# Substitutions in a nanobody designed against a Wenyingzhuangia monooxygenase

The target is the antibiotic biosynthesis monooxygenase from Wenyingzhuangia.

Target sequence: MIVSIGEFKLKKLTLLPEFLKLSKQIYNQAQNSKGNLKAQLDNKGIKTFYSFTHWDSMEDMLAFVHTDFHGNALKETERLCKEVSFLHYETDEFVDLTSAKEALKKNSQTRVIKYES

Starting nanobody, numbered sequentially along the chain: EVQLVESGGGVVQPGGSLRLSCAASGFTLSNAFLYWYRQAAGIERELIASIFSVDDKDYVDSVKGRFTISRDNSENTMYLQMNSLRAEDTGLYYCAAIRIWTGSKGILTFEDYWGQGTLVTVSS

Predicted complex (target, then binder):
């Protein structure tokens, strides 16, 4: 089982409506993808958001990540966010969101992307 | 029933000022993300200002320095102070609110609410 977590820090509050619409579309696409076991969205404060998914296999997660839909959504994230962080890892059990957030923050393999405003 | 009602629109000369109000009923604004949008004839609705708290306000560049968004939680009301008005500011102004919460399955959920709009005309 693969866990994937992303953290998205919004550039401006005026971008929030567009970000929420995009996030809902990505959530629905992930939830309906082969091998998706669970999908969650969350927030911390007013400008930080989390995407949290469980996948049956790495192959199924990567198949979703490599879609044209997800690639286009990532380009919009570059416009909307000042910083994004991503981590995925293998697990034998479902991971709660709190544990995944701690892993995202502390794991040396976490990928952090900062965009110019 | 949830309602947002705008008021304060009117006709004003270039360089003038108006104060728009957005009164809410049927829910409390204090935990909502609040927005002003405007729509000129033949153009899609444009977000222009946002507020969550006194310290969390943002504006699009075209209104920054001229418009001030604010809220009064005791009156359950949001405001837009519009100064140095220009002809291009003419349009229908909408208030909007977005509520965000975590649903029963731990899923972030949001819902938006819209007012009917108030007309602002800037002409000499």
């Amino acid at each position: 089982m693969i866990v994937s977590i992303g953290e998205f820090k919004l550039k401006k509050l005026t971008l929030l409506p567009e970000f929420l619409k995009l996030s809902k579309q990505i959530y629905n696409q992930a939830q309906n993808s082969k091998g998706n076991l669970k999908a969650q969205l969350d927030n911390k404060g007013i400008k930080t958001f989390y995407s949290f998914t469980h996948w049956d296999s790495m192959e199924d997660m990567l198949a979703f990540v490599h879609t044209d839909f997800h690639g286009n959504a990532l380009k919009e994230t570059e416009r909307l966010c000042k910083e994004v962080s991503f981590l995925h890892y293998e697990t034998d059990e479902f991971v709660d969101l709190t544990s995944a957030k701690e892993a995202l923050k502390k794991n040396s393999q976490t990928r952090v992307i900062k965009y110019e405003s | 029933e949830v309602q947002l009602v705008e008021s304060g629109g009117g006709v004003v000369q270039p360089g003038g000022s108006l104060r728009l109000s957005c009164a809410a009923s049927g829910f409390t604004l204090s935990n909502a993300f609040l927005y002003w949008y405007r729509q000129a004839a033949g153009i899609e609705r444009e977000l222009i200002a946002s507020i969550f708290s006194v310290d969390d306000k943002d504006y699009v560049d075209s209104v920054k320095g001229r418009f001030t968004i604010s809220r009064d939680n005791s009156e359950n009301t949001m405001y837009l102070q519009m100064n140095s008005l220009r002809a291009e500011d003419t349009g229908l102004y909408y208030c909007a609110a977005i509520r965000i919460w975590t649903g029963s399955k731990g899923i972030l959920t949001f819902e938006d609410y819209w007012g009917q709009g108030t007309l602002v005309t800037v002409s000499s």

Every structure and every effect on binding described here is a computational prediction rather than a measurement.

## Round 1: I107T

In the nanobody's CDR3, I107 rests against target Y27. With threonine in its place, predicted affinity increases, and the variant becomes the parent sequence.

T107 keeps that contact, reaches target Q40 and hydrogen bonds to the backbone of target L41. Threonine is branched like isoleucine but carries a hydroxyl, which probably suits the exposed backbone of this strand.

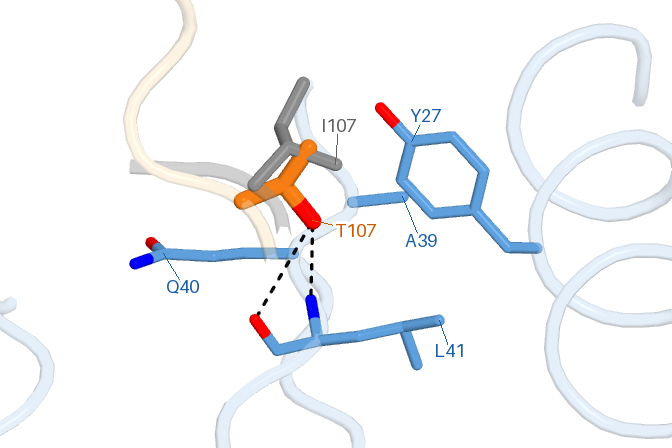
I107T beside target Y27, Q40 and L41, with the old side chain gray, the new one orange and target residues blue. Dashes in these pictures mark polar contacts in a single prediction; the text goes by what most predictions agree on, which may be fewer bonds.

## Round 2: S50H, I100V and T107L

S50 in CDR2 touches target L13 and T14. In CDR3, I100 meets target L20, and T107 bonds to the target strand. The variant ranks far worse than the parent sequence.

No reliable binding arrangement emerges. Losing the threonine hydroxyl and crowding position 50 are both plausible causes.

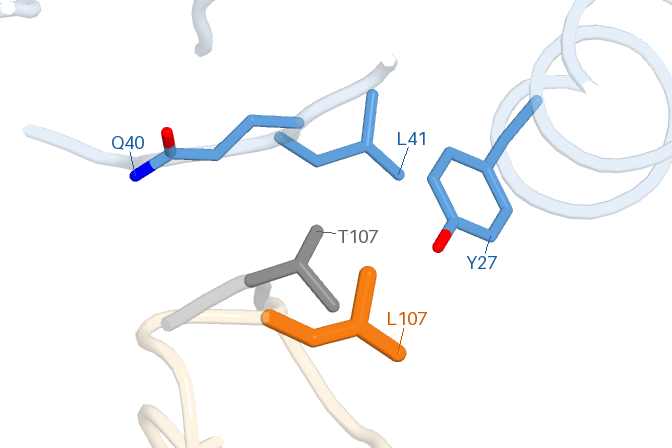
T107L with target Y27, Q40 and L41.

## Round 3: Y35F and D58R

Y35 in CDR1 and D58 in CDR2 both hydrogen bond to the backbone of target L13, while lying against target P17 and K12, respectively. Predicted affinity decreases sharply when they are replaced.

The nanobody's placement becomes uncertain. Arginine may be repelled by target K12 and K47, although the missing tyrosine hydroxyl could also contribute.

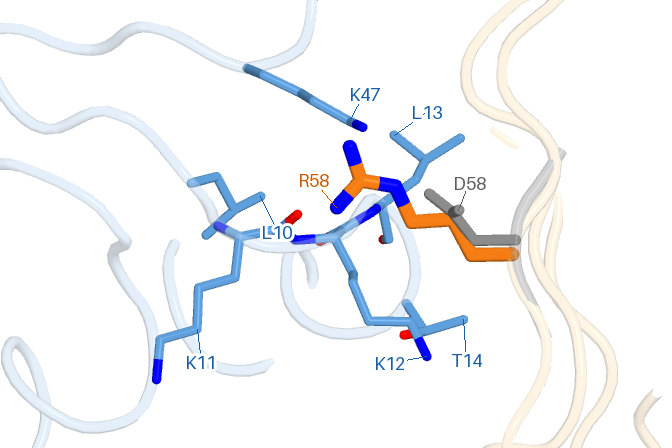
D58R laid onto the parent sequence's pose, near target K12, L13, T14 and K47.

## Round 4: T107M

Methionine replaces T107, which contacts target Y27, Q40 and the L41 backbone. This design scores far below the parent sequence.

M107 retains only the contact with target Y27. Because the substitution comes alone, it is good evidence that this site prefers a compact hydrogen-bonding side chain to a long nonpolar one.

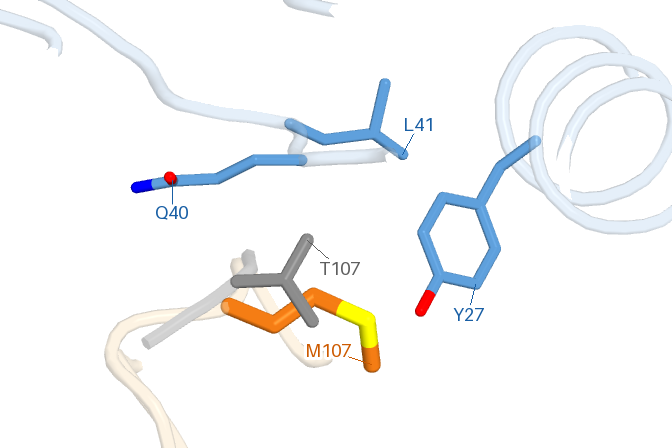
T107M beside target Y27, Q40 and L41.

## Round 5: Y35G, F52W and D58E

Y35 and D58 hold the backbone of target L13, and F52 in CDR2 leans on target I46. Together the substitutions rank worse.

W52 touches target L13 and I46, while E58 bonds to the target's L13 and T14 backbone and forms a salt bridge with its K47. However, G35 makes no lasting contact, and nanobody D56 leaves target I46. Removing the tyrosine ring from target P17 may outweigh the gains.

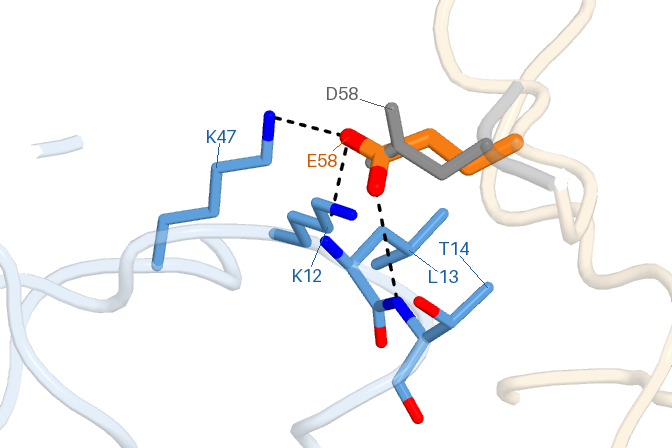
D58E among target K12, L13, T14 and K47.

## Round 6: S50I and F52L

S50 sits against target L13 and T14, and F52 against target I46. Predicted affinity is essentially unchanged, so the parent sequence stays.

I50 extends to target P17, but L52 only grazes target I46. Nanobody D112 gains a salt bridge to target K21, D58 trades target L13 for T14, and Y35 loses its backbone hydrogen bond. Gains and losses appear to cancel, suggesting that the bonds to target L13 can be compensated for.

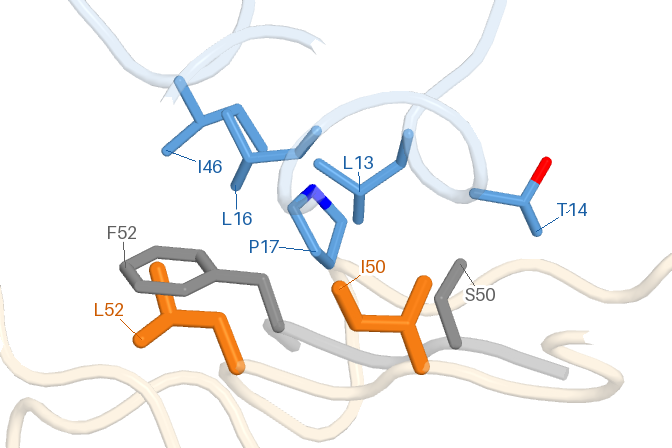
S50I and F52L with target L13, T14, P17 and I46.

## Round 7: S50Y, I51P and G106N

S50 contacts target L13 and T14, its neighbour I51 has no consistent partner, and the backbone of G106 in CDR3 bonds to target Q40. The combination ranks much worse.

The prediction settles on no dependable complex. Tyrosine may be too large here, proline may distort CDR2, or CDR3 may need glycine's flexibility.

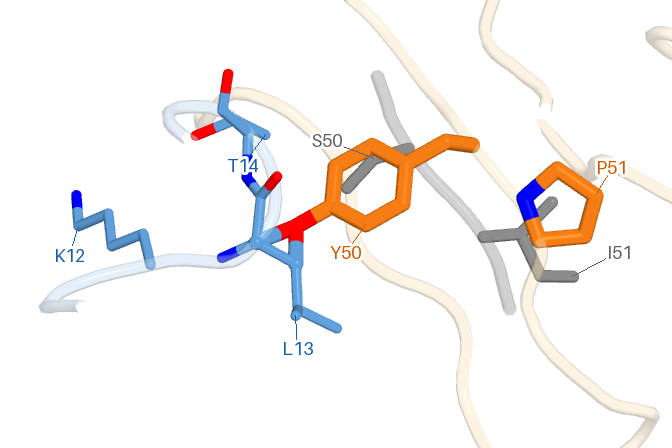
S50Y and I51P near target K12, L13 and T14.

## Round 8: F52Y

This substitution adds a hydroxyl to F52, whose ring lies on target I46. The variant scores about level with the parent sequence and is not kept.

Y52 makes the same contact, so the hydroxyl seems to add little.

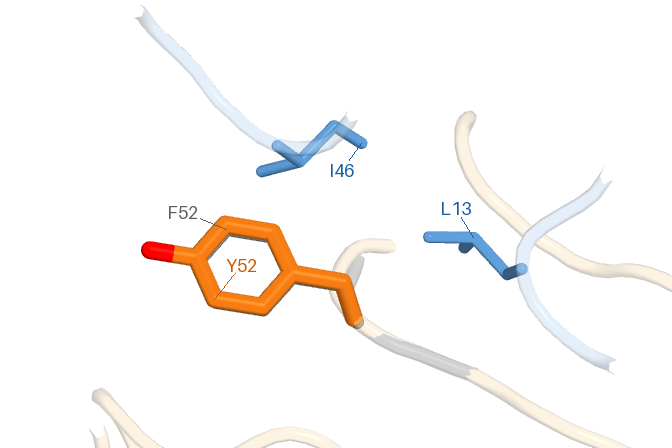
F52Y beside target L13 and I46.

## Round 9: I51F, F52M and F110L

I51 makes no regular contact, F52 meets target I46, and F110 in CDR3 covers L20 and K24 on a target helix. A large decrease in predicted affinity follows.

The nanobody cannot be placed with confidence. Leucine may cover the helix less well than a ring, or phenylalanine at 51 may disturb CDR2, but the effects cannot be separated.

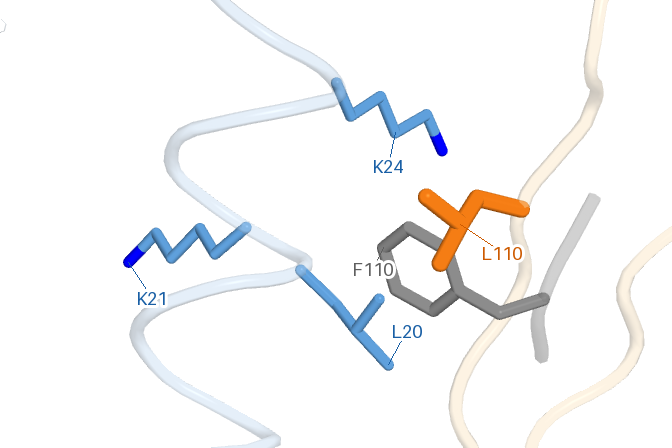
F110L with target L20, K21 and K24.

## Round 10: S50W, D58E and T107H

S50 and D58 engage the target's K12 to T14 stretch, while T107 bonds to target L41. The result scores far below the parent sequence.

No trustworthy interface is predicted. As with histidine and tyrosine, a ring at position 50 may not fit, although each came with other substitutions, here including the loss of T107.

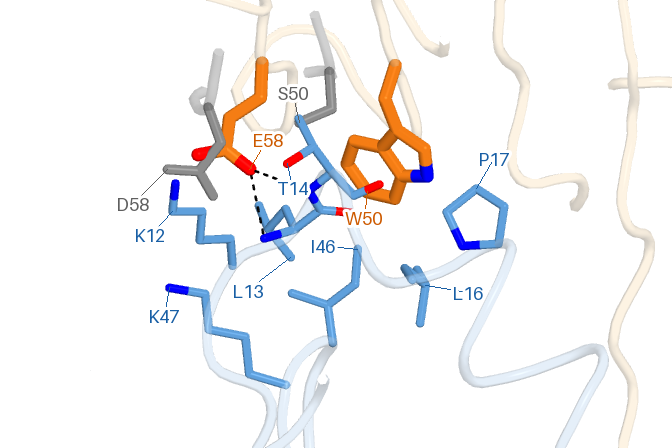
D58E and S50W near target K12, L13, T14, P17 and K47.

## Round 11: F33I and I100L

F33 in CDR1 touches the hydrophobic patch of target L13, L16 and I46, and I100 touches target L20. The pair ranks better and is carried into the new parent sequence.

I33 and L100 have the same partners as before, so the contacts do not explain the gain. A closer fit at either position is possible.

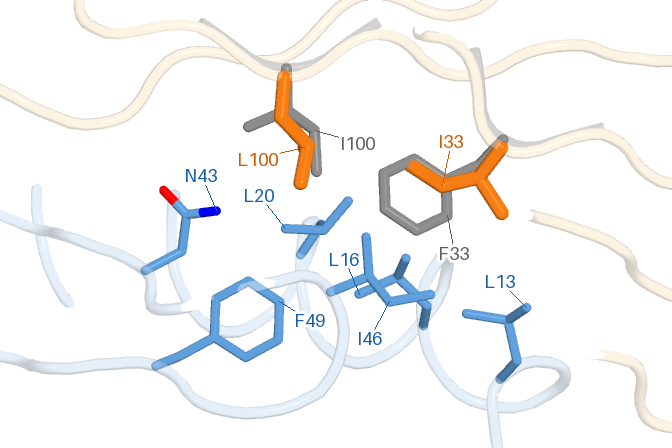
F33I and I100L with target L13, L16, L20 and I46.

## Round 12: N31G and F110Y

N31 in CDR1 has no persistent target contact, whereas F110 lies across target L20 and K24. Predicted affinity stays about the same, and the parent sequence is retained.

G31 also lacks a partner, and Y110 preserves the helix contacts, presumably through its ring.

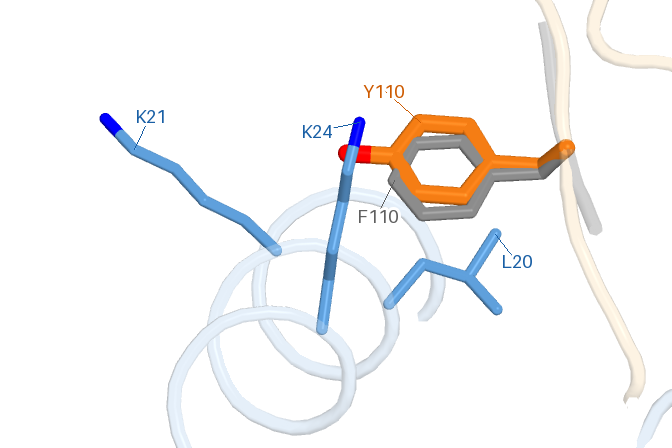
F110Y beside target L20, K21 and K24.

## Round 13: F110Y

F110, against target L20 and K24, now becomes tyrosine on its own. The variant ranks alongside the parent sequence and is set aside.

The contacts persist, suggesting that either ring serves equally well.

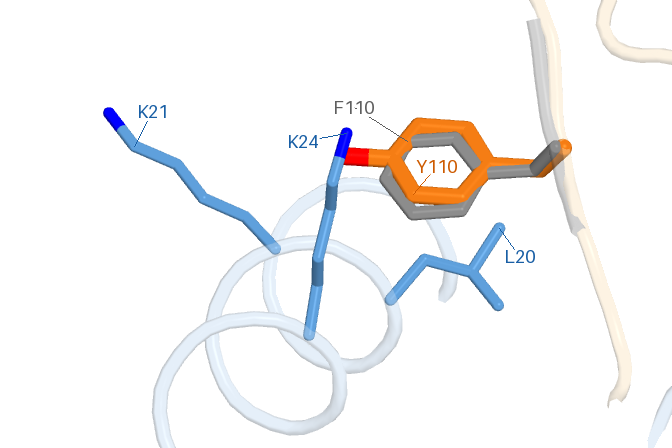
F110Y with target L20, K21 and K24.

## Round 14: S30R

Arginine replaces S30, a CDR1 residue with no stable target partner. There is no appreciable change in predicted affinity, and serine stays.

R30 does not engage the target either, which probably explains the result.

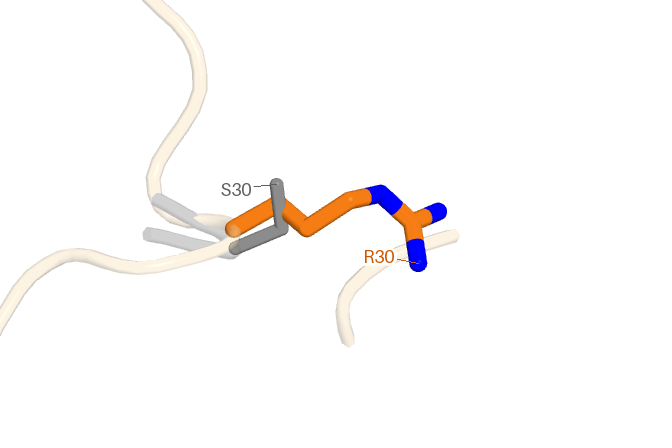
S30R, with no target residue close enough to draw.

## Round 15: I51E, F52Y and L108I

I51 brushes target L13, and F52 contacts target I46. L108 in CDR3 pairs its backbone with target L41 and nestles among target L41, D42, N43 and F49. This variant scores below the parent sequence.

The substituted positions keep their contacts, but nanobody D56 loses target I46 and L100 loses target L20. A charge at 51 or altered branching at 108 might shift the loops.

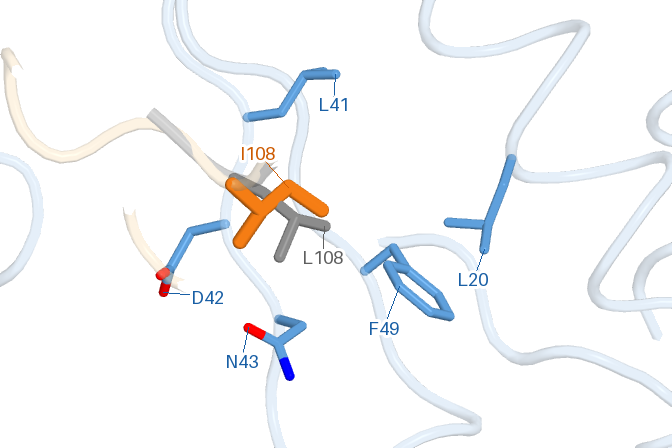
L108I among target L20, L41, D42, N43 and F49.

## Round 16: T102Y, G103D and F110Y

In CDR3, T102 and G103 make no sustained contact, while F110 rests on target L20 and K24. Predicted affinity increases, and all three substitutions enter the parent sequence.

Y102 lies against target D42 and hydrogen bonds to target D42 and N43. D103 finds no partner, and Y110 keeps the helix contacts. Since F110Y alone is neutral, the longer reach of Y102 is the likeliest explanation, though D103 could help indirectly.

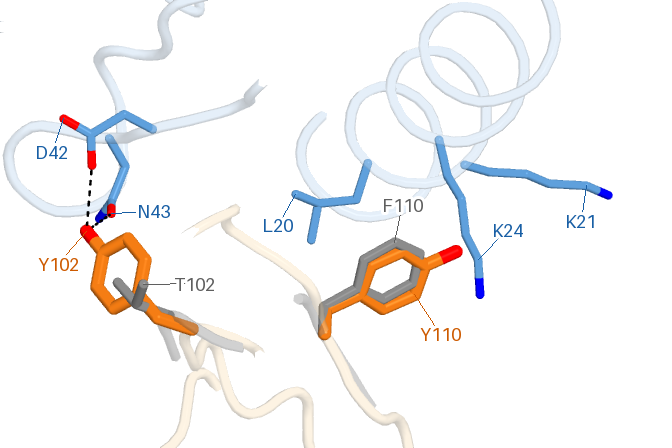
F110Y and T102Y with target L20, K24, D42 and N43.

## Round 17: S30R

S30, still without a regular partner, becomes arginine in the updated parent sequence. The two designs rank about equally, so the substitution is dropped.

R30 again appears too distant from the target to matter.

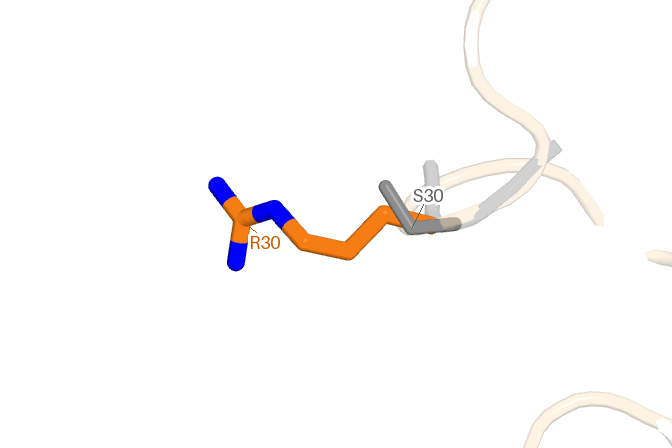
S30R, with no target residue near enough to show.

## The resulting design: F33I, I100L, T102Y, G103D, I107T and F110Y

The best design overall comes from round 16. It ranks far better than the starting nanobody, and its interface is predicted with confidence.

Final sequence: EVQLVESGGGVVQPGGSLRLSCAASGFTLSNAILYWYRQAAGIERELIASIFSVDDKDYVDSVKGRFTISRDNSENTMYLQMNSLRAEDTGLYYCAAIRLWYDSKGTLTYEDYWGQGTLVTVSS

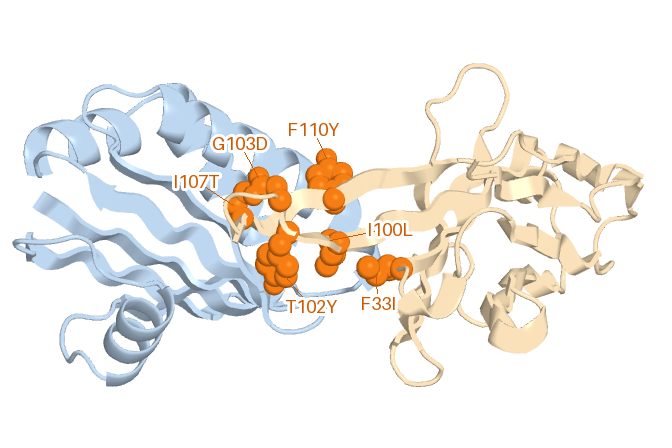
The whole final complex, with the target pale blue, the nanobody pale orange and side chains that differ from the start as orange spheres.

## What this target wants from a binder

Along the target's Q40 to N43 strand, the predictions favor hydrogen bonding, supplied by the nanobody's G106 and L108 backbones and by T107 and Y102. Threonine at 107 has the clearest support, outranking both isoleucine and methionine in single substitutions.

Over target L13, L16, P17, L20 and I46, they favor hydrophobic cover from nanobody I33, Y35, L47, F52, I98 and L100, with L108 reaching target F49. Phenylalanine and tyrosine serve equally at nanobody positions 52 and 110. Near target K12 and K47, the favored design keeps an acidic D58, and its Y59 backbone bonds to target K12.

The predictions disfavor designs with a ring at nanobody position 50, arginine at 58, leucine at 110, or replacements for Y35 or I51. These warnings all come from combined substitutions, so each is tentative. Arginine at position 30, away from the interface, brings no predicted benefit.